# Fitting a nanobody to a bacterial nucleotidyltransferase domain protein

How can a binder cover exposed hydrophobic side chains while accommodating the charges beside them? This site on a bacterial nucleotidyltransferase domain protein poses that problem, with aromatic and aliphatic residues bordered by acids and arginines. All structures and outcomes here come from calculation, not experiment.

Target: MSDGKFGLSEKLLKSMEDIFKLKPQVERVLIYGSRAKGNYSKGSDIDITIVAPEMNFSEYLRLYSMLEDLEIPYRLDVTKYEMLEDNIKEHIKRVGQEIYNRERS

Starting nanobody: QVQLVESGGGPVEAGGSLRLSCAASGRTSSIRVMAWFRQAPGKEREFLSVLFWKSGLTSIADSVKGRFTMSRDPAKITVYLQMNGLKPEDTAVYYCAASPRVRHFFSRNYEEILDWGQGTQVTVSS

Co-folded model of the target and the binder:
Amino acid sequence: MSDGKFGLSEKLLKSMEDIFKLKPQVERVLIYGSRAKGNYSKGSDIDITIVAPEMNFSEYLRLYSMLEDLEIPYRLDVTKYEMLEDNIKEHIKRVGQEIYNRERS
Amino acid sequence: QVQLVESGGGPVEAGGSLRLSCAASGRTSSIRVMAWFRQAPGKEREFLSVLFWKSGLTSIADSVKGRFTMSRDPAKITVYLQMNGLKPEDTAVYYCAASPRVRHFFSRNYEEILDWGQGTQVTVSS
């Protein structure tokens, strides 16, 4: 099944999950943008947000770089939820879909 | 190739303000991250702030939080560093940097792989 949820392969989603698990400060990860809404095109960006209130900025940047190392064939945009403006947080609450939860993995 | 040009540096009295600009040109569509660094005489290059181009999300180093603010003009592929309450210890060459990847910031040779501007001198007199 090459195109699993959000138009991303199960292998890629699993690889990302394995990276999230390496950072115990990561509580949740949500995908948003076109892939979450289902209106993406071939080559659409991967927009994800990391919910990690105990993670400092340096650790967030390190996590981001680890995800980039997966050689993902799409643009990867990783935000830190706690740094987002309230209107963006509300957008993610409305359209975002969880791809990782520390307590269920 | 990306070219970065800083401007807005110069002499300023303690307590004063300056606004630095960094304009990008060339293959700017590859830029994901822009950042400000500074280097004081005899010291290592110091990270100051970062802006993620797509989200507009910024972060400022603790050493200058509350005094420095990073922002952008999306129409011009230009970033700014607003510096308020300047102190003599802020005297340094200020550099703009850009990268297509966050991982480049963690490379041992980051100074060789990031795109850099020429730097602009800020001199704060007491």
């Amino acid at each position: 099944m090459s195109d699993g949820k959000f138009g991303l392969s199960e292998k890629l989603l699993k690889s990302m999950e394995d990276i999230f698990k390496l950072k115990p400060q990561v509580e949740r990860v949500l995908i948003y943008g076109s892939r979450a809404k289902g209106n993406y095109s071939k080559g659409s960006d991967i927009d994800i947000t990391i919910v990690a209130p105990e993670m400092n900025f340096s650790e967030y940047l390190r996590l981001y770089s680890m995800l980039e190392d997966l050689e993902i064939p799409y643009r990867l945009d990783v935000t830190k939820y706690e740094m987002l403006e309230d209107n963006i947080k509300e957008h993610i609450k409305r359209v975002g879909q969880e791809i990782y939860n520390r307590e269920r993995s | 190739q990306v070219q970065l040009v800083e401007s807005g540096g110069g002499p300023v009295e303690a307590g004063g303000s300056l606004r630095l600009s960094c304009a990008a040109s060339g293959r700017t569509s590859s830029i994901r991250v822009m950042a400000w660094f500074r280097q004081a005489p005899g010291k290592e290059r110091e990270f100051l702030s970062v802006l993620f181009w797509k989200s507009g999300l910024t972060s400022i180093a603790d050493s200058v939080k509350g005094r420095f603010t990073m922002s952008r003009d999306p129409a011009k592929i230009t970033v700014y560093l607003q510096m308020n309450g300047l102190k003599p210890e802020d005297t340094a060459v200020y550099y703009c940097a850009a990268s297509p990847r966050v991982r480049h910031f963690f490379s041992r040779n980051y100074e060789e792989i990031l795109d850099w501007g020429q730097g602009t001198q800020v001199t704060v007199s007491s």

Numbering is sequential along each chain, not by an antibody scheme. Each candidate mutates the incumbent, the best nanobody so far, and is compared with it.

## CDR2 and CDR3 along the helical face

Problem: Binder Phe52 packs against target Phe57, Tyr60, Leu61 and Tyr64, while binder Leu57 meets target Met83 and binder Ser59 meets target Phe57. What do F52Y, L57E and S59H do together?

Solution: Predicted binding is greatly reduced, and no reliable pose emerges. Added polarity probably suits this hydrophobic surface poorly, though no single mutation can be blamed.

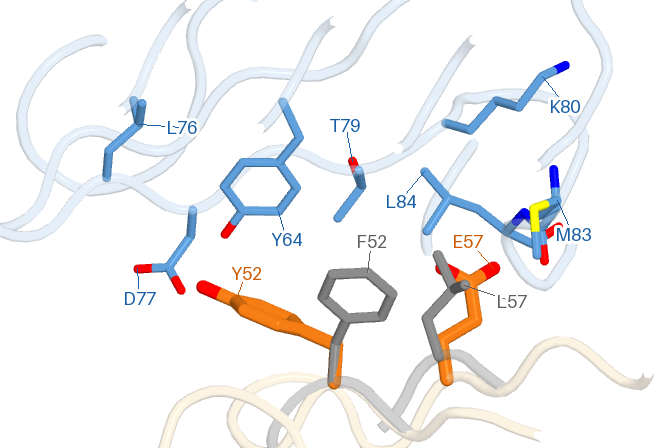
F52Y and L57E, overlaid on the earlier pose near target Tyr64 and Met83, with old side chains gray, new ones orange and target residues blue. Throughout, dashed lines are the polar contacts of just the one model drawn; the description keeps to bonds found in a majority of the models.

Problem: Binder Arg101 rests on target Glu68 and hydrogen-bonds to its backbone. How does R101N fare?

Solution: Predicted affinity falls sharply, leaving the pose uncertain. Asparagine may be too short to replace those contacts.

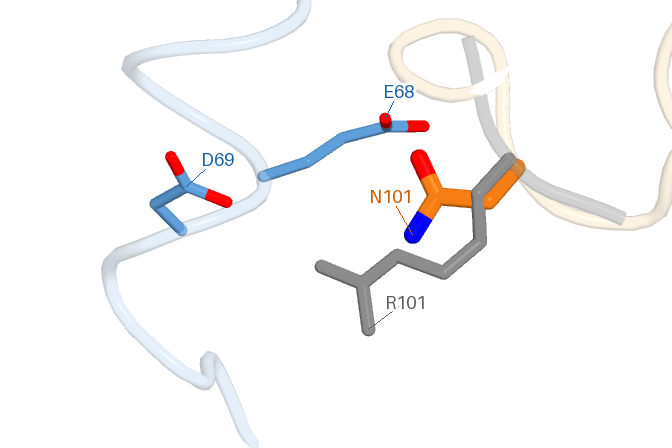
R101N, overlaid on the earlier pose near target Glu68 and Asp69.

Problem: Binder Ser29 has no consistent partner, Val50 touches target Phe57, and Arg101 meets target Glu68. What follows from S29R, V50K and R101E?

Solution: This is a far poorer predicted binder, without a dependable pose. A charge against Phe57 or an acid beside Glu68 could each be costly.

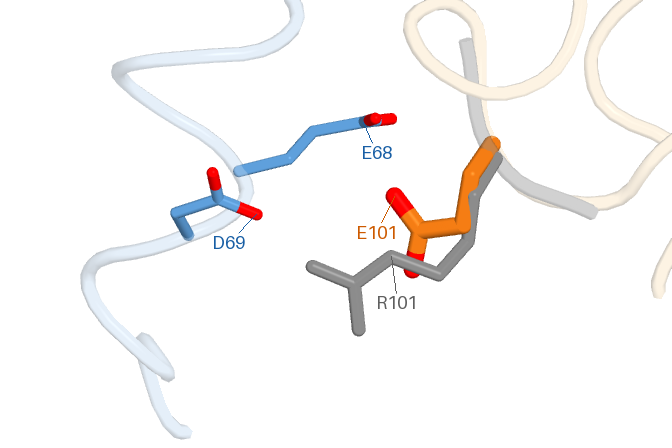
R101E, overlaid on the earlier pose near target Glu68 and Asp69.

Problem: Binder Ser59 lies against target Phe57. What does S59I do?

Solution: The candidate is predicted to bind much more weakly and cannot be placed reliably. Isoleucine is more hydrophobic, but there may be room only for something small.

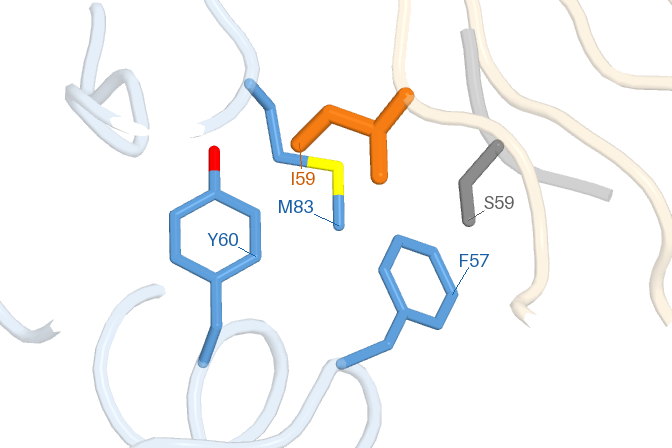
S59I beside target Phe57, Tyr60 and Met83.

Problem: Binder Val102 packs against target Tyr64 and Glu68 and hydrogen-bonds to Glu68 through its backbone. What about V102P?

Solution: Predicted binding is greatly reduced, with no trustworthy pose. Proline lacks a backbone NH and restricts the loop, either of which could disrupt that bond.

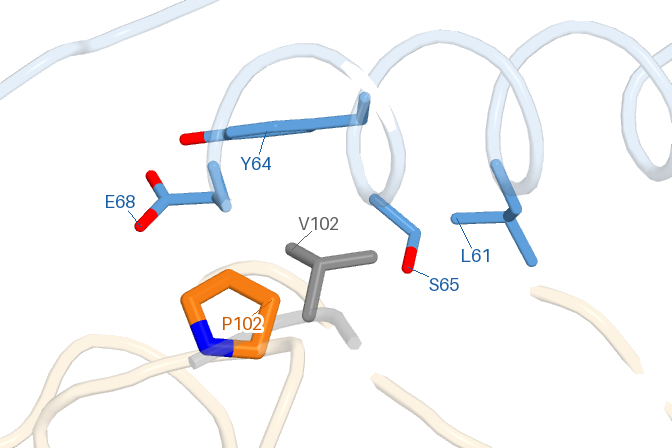
V102P beside target Tyr64 and Glu68.

Problem: Binder Leu57 touches target Met83. Binder Arg103 meets target Ser65, Glu68 and Asp69, and Phe106 covers target Leu61, Arg62 and Ser65. How do L57A, R103K and F106L fare?

Solution: Predicted affinity increases, and this candidate becomes the incumbent. Ala57 and Lys103 keep their predecessors' contacts, including the Asp69 salt bridge. Leu106 gives up Ser65, and binder Arg32 stops packing on target Arg75. Smaller side chains may fit more comfortably, but their contributions are not separated.

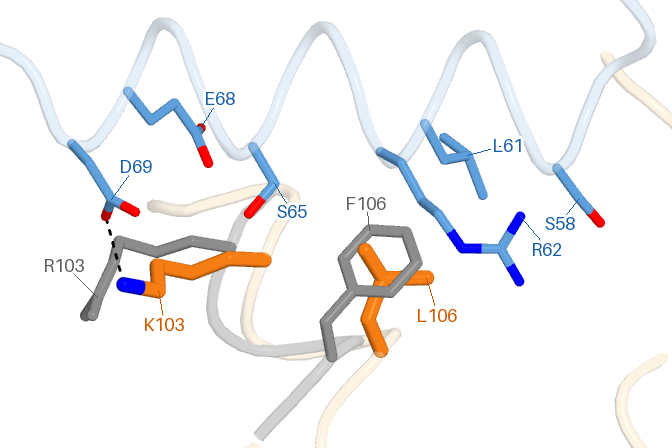
R103K and F106L near target Leu61, Arg62, Ser65 and Asp69.

Problem: Binder Phe52 sits against target Phe57, Tyr60, Leu61 and Tyr64. What does F52L do?

Solution: The candidate is predicted to bind far more tightly and is carried forward. Leu52 keeps all those partners but Tyr64. Binder Phe105 gains target Leu61 and Arg32 regains target Arg75, while Lys54 loses salt bridges to target Asp45 and Asp77, and Leu106 leaves target Arg62. A smaller hydrophobic residue plausibly lets the interface settle.

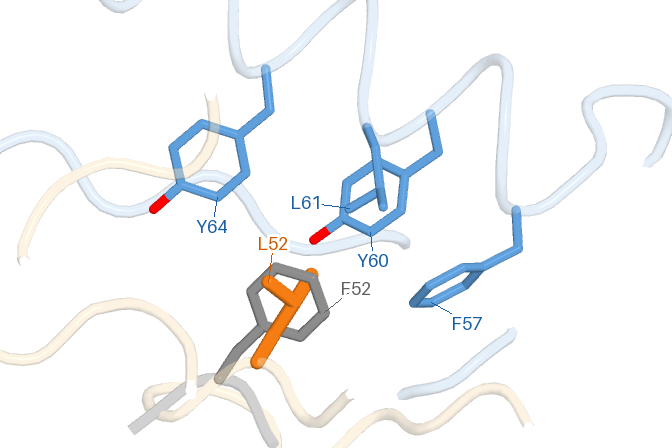
F52L among target Phe57, Tyr60, Leu61 and Tyr64.

## Edges of the hydrophobic patch

Problem: Binder Thr58 only grazes target Phe57 and Met83. How does T58S compare?

Solution: Predicted binding is essentially unchanged, so the incumbent stays. Serine is equally peripheral, suggesting that the lost methyl contributes little.

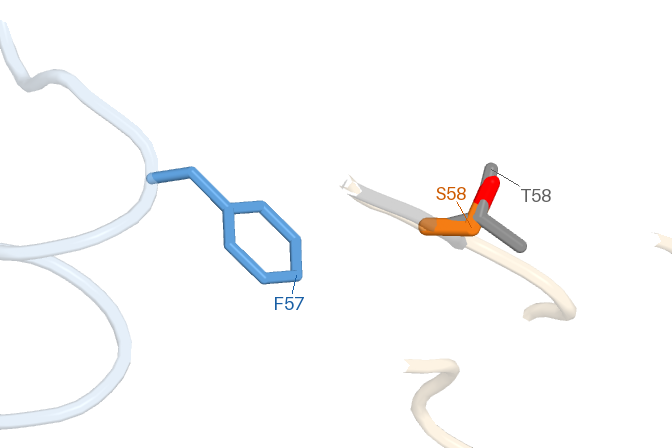
T58S near target Phe57.

Problem: Binder Leu106 packs against target Leu61. What happens with the reversion L106F?

Solution: Predicted affinity decreases. The ring adds target Arg62 and Ser65, but binder Phe105 loses Leu61. The extra bulk may displace a more useful contact.

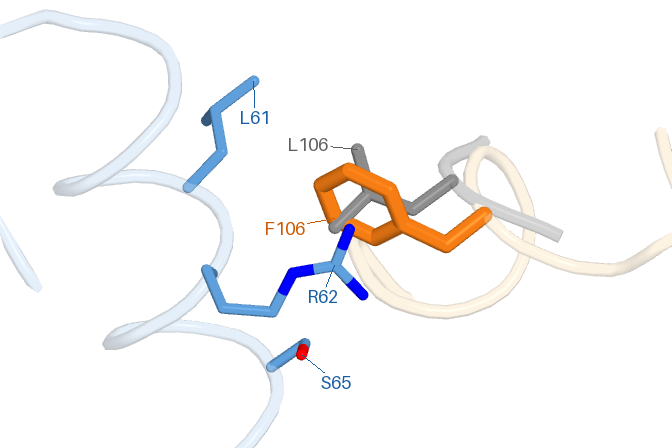
L106F beside target Leu61, Arg62 and Ser65.

## CDR1 and the charged rim

Problem: Binder Ser30 brushes target Arg75. Binder Arg32 lies against that like charge, hydrogen-bonds to the target Leu76 backbone and pairs with target Asp77. Binder Leu52 occupies the hydrophobic patch. What do S30T, R32P and L52Q do?

Solution: The candidate is predicted to bind far worse. Thr30 stays marginal and Pro32 merely skims target Tyr64. Gln52 trades its packing for a hydrogen bond to the target Val78 backbone, and binder Phe105 loses target Leu61. Lost hydrophobic contact is a likely contributor.

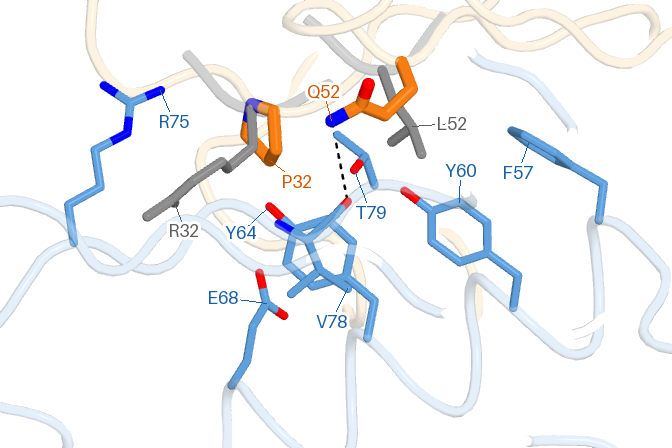
L52Q and R32P near target Phe57, Tyr60, Tyr64, Arg75 and Val78.

Problem: Binder Arg32 contacts target Arg75, Leu76 and Asp77. How does R32I fare?

Solution: Predicted binding is improved, making this the incumbent. Ile32 packs against target Tyr64. That contact and relief from Arg75's like charge apparently outweigh the lost salt bridge and hydrogen bond.

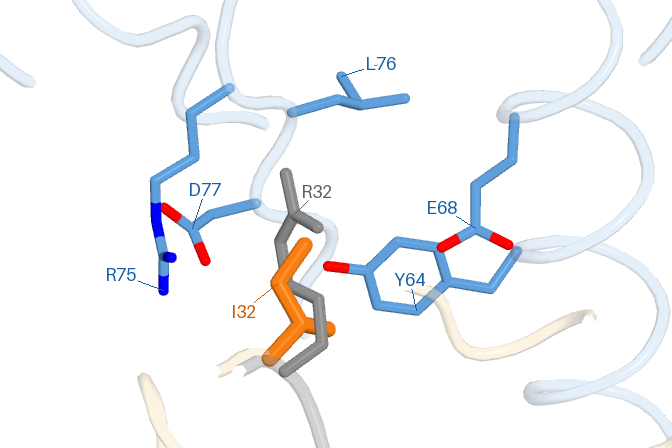
R32I near target Tyr64, Arg75 and Asp77.

Problem: Binder Lys103 forms a salt bridge with target Asp69 and a backbone hydrogen bond to target Glu68. What does K103S do?

Solution: Predicted affinity is about the same, and Lys103 stays. Serine keeps the backbone bond and adds another hydrogen bond to Glu68, perhaps offsetting the missing salt bridge.

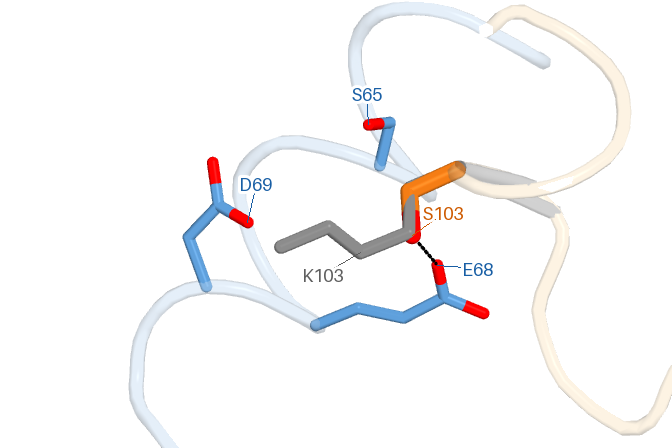
K103S beside target Glu68 and Asp69.

Problem: Binder Lys54 pairs with target Asp47 and packs against target Asp77 and Thr79. What about K54L?

Solution: This is a poorer predicted binder. Leucine retains only the Asp77 contact, and these acids probably favor a positive partner.

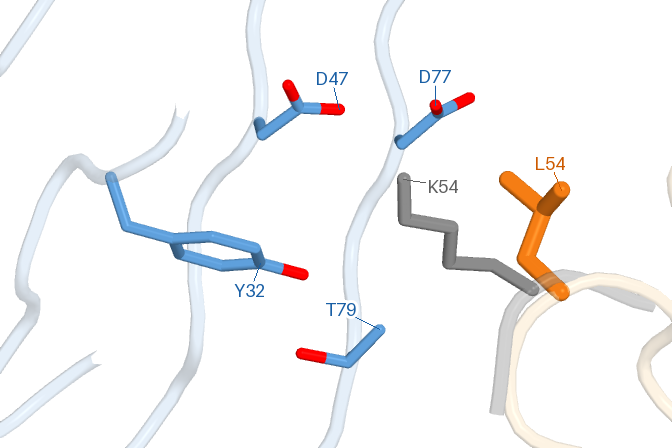
K54L near target Asp47, Asp77 and Thr79.

Problem: Binder Ile31 hydrogen-bonds through its backbone to target Arg75, Arg101 rests on target Glu68, and Leu106 meets target Leu61. What follows from I31K, R101K and L106S?

Solution: Predicted binding is greatly reduced, and the pose is unresolved. Positive charge near Arg75 and lost packing on Leu61 are possible causes, neither tested alone.

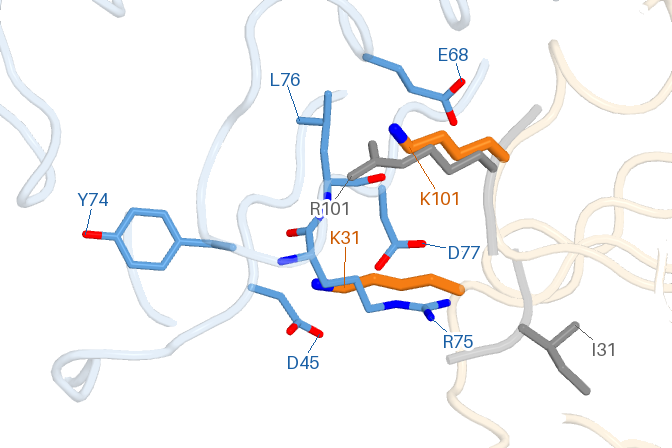
I31K and R101K, overlaid on the earlier pose near target Glu68 and Arg75.

## Around target Leu61, Tyr64 and Thr79

Problem: Binder Ile32 packs against target Tyr64, while Phe105 and Leu106 share target Leu61. How do I32V, F105M and L106H fare?

Solution: Predicted affinity drops steeply. Val32 hardly reaches Tyr64 and Met105 has no stable partner, though His106 keeps Leu61 and hydrogen-bonds to target Ser65. Binder Leu52 also loses target Phe57. The new bond seemingly cannot repay the lost packing.

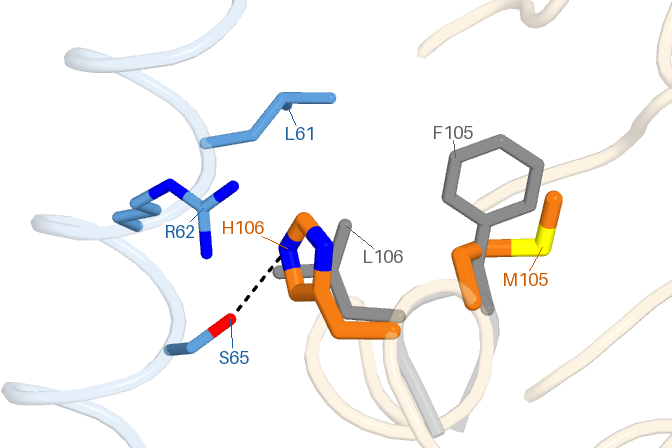
L106H and F105M near target Leu61, Arg62 and Ser65.

Problem: Binder Val102 now packs against target Leu61 and Tyr64, with its backbone bonded to target Glu68. What does V102L do?

Solution: The candidate is predicted to bind much more weakly. Leu102 keeps those contacts and binder Ile32 gains target Arg75, but Phe105 loses Leu61, and Leu52 loses Tyr64, which it touches in the incumbent. The longer side chain may crowd its neighbors.

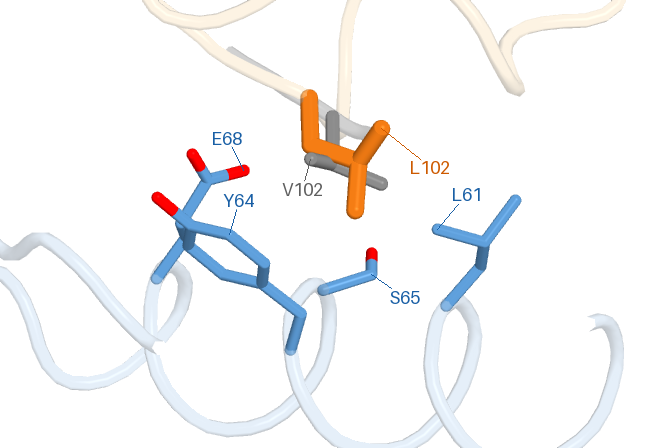
V102L beside target Leu61, Tyr64 and Glu68.

Problem: Binder Lys54 contacts target Asp47, Asp77 and Thr79, Ser55 touches Thr79, and Leu106 meets target Leu61. What do K54M, S55G and L106Y do?

Solution: Predicted binding is reduced. Met54 keeps the packing without the salt bridge, Gly55 leaves Thr79, and Tyr106 adds target Ser65 while binder Phe105 loses Leu61. This echoes K54L and L106F, so both lost charge and added bulk may matter.

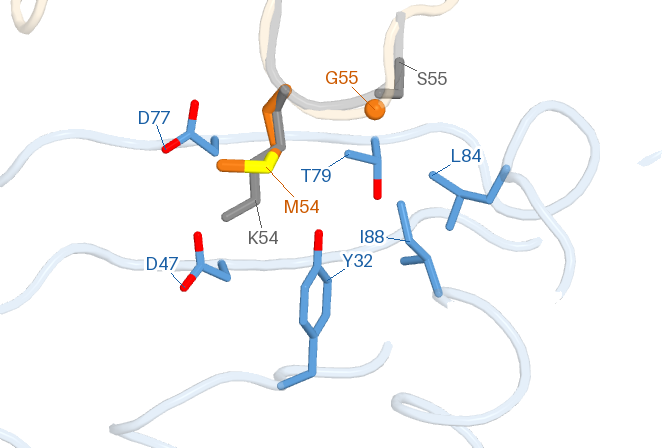
K54M and S55G near target Asp47, Asp77, Thr79 and Leu84.

## What the target asks of a binder

The best design carries R32I, F52L, L57A, R103K and F106L. It is predicted to bind far better than the starting nanobody, with a confidently modelled interface.

Final nanobody: QVQLVESGGGPVEAGGSLRLSCAASGRTSSIIVMAWFRQAPGKEREFLSVLLWKSGATSIADSVKGRFTMSRDPAKITVYLQMNGLKPEDTAVYYCAASPRVKHFLSRNYEEILDWGQGTQVTVSS

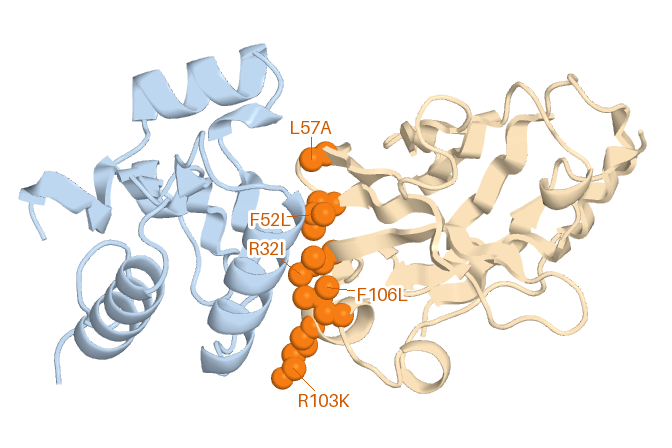
The final complex, with the target pale blue, the binder pale orange and side chains that differ from the start as orange spheres.

The predictions favor closely fitted hydrophobic side chains over target Phe57, Tyr60, Leu61 and Tyr64. Binder Ile32, Leu52, Val102 and Leu106 supply these, supported by Val50 and Phe105, while small Ser59 suits its place beside Phe57.

At the rim, they favor binder Lys54 against target Asp47 and Arg101 against target Glu68. Backbone hydrogen bonds tie binder residues 29–31 to target Arg75, and 102–103 to Glu68. Binder position 103 accepts lysine or serine, and 58 accepts threonine or serine.

The predictions disfavor extra bulk at binder positions 52, 59, 102 and 106, proline at 102, arginine at 32 and loss of the charge at 54. Polar replacements on the hydrophobic patch also look unfavorable, though that evidence comes from combined mutations.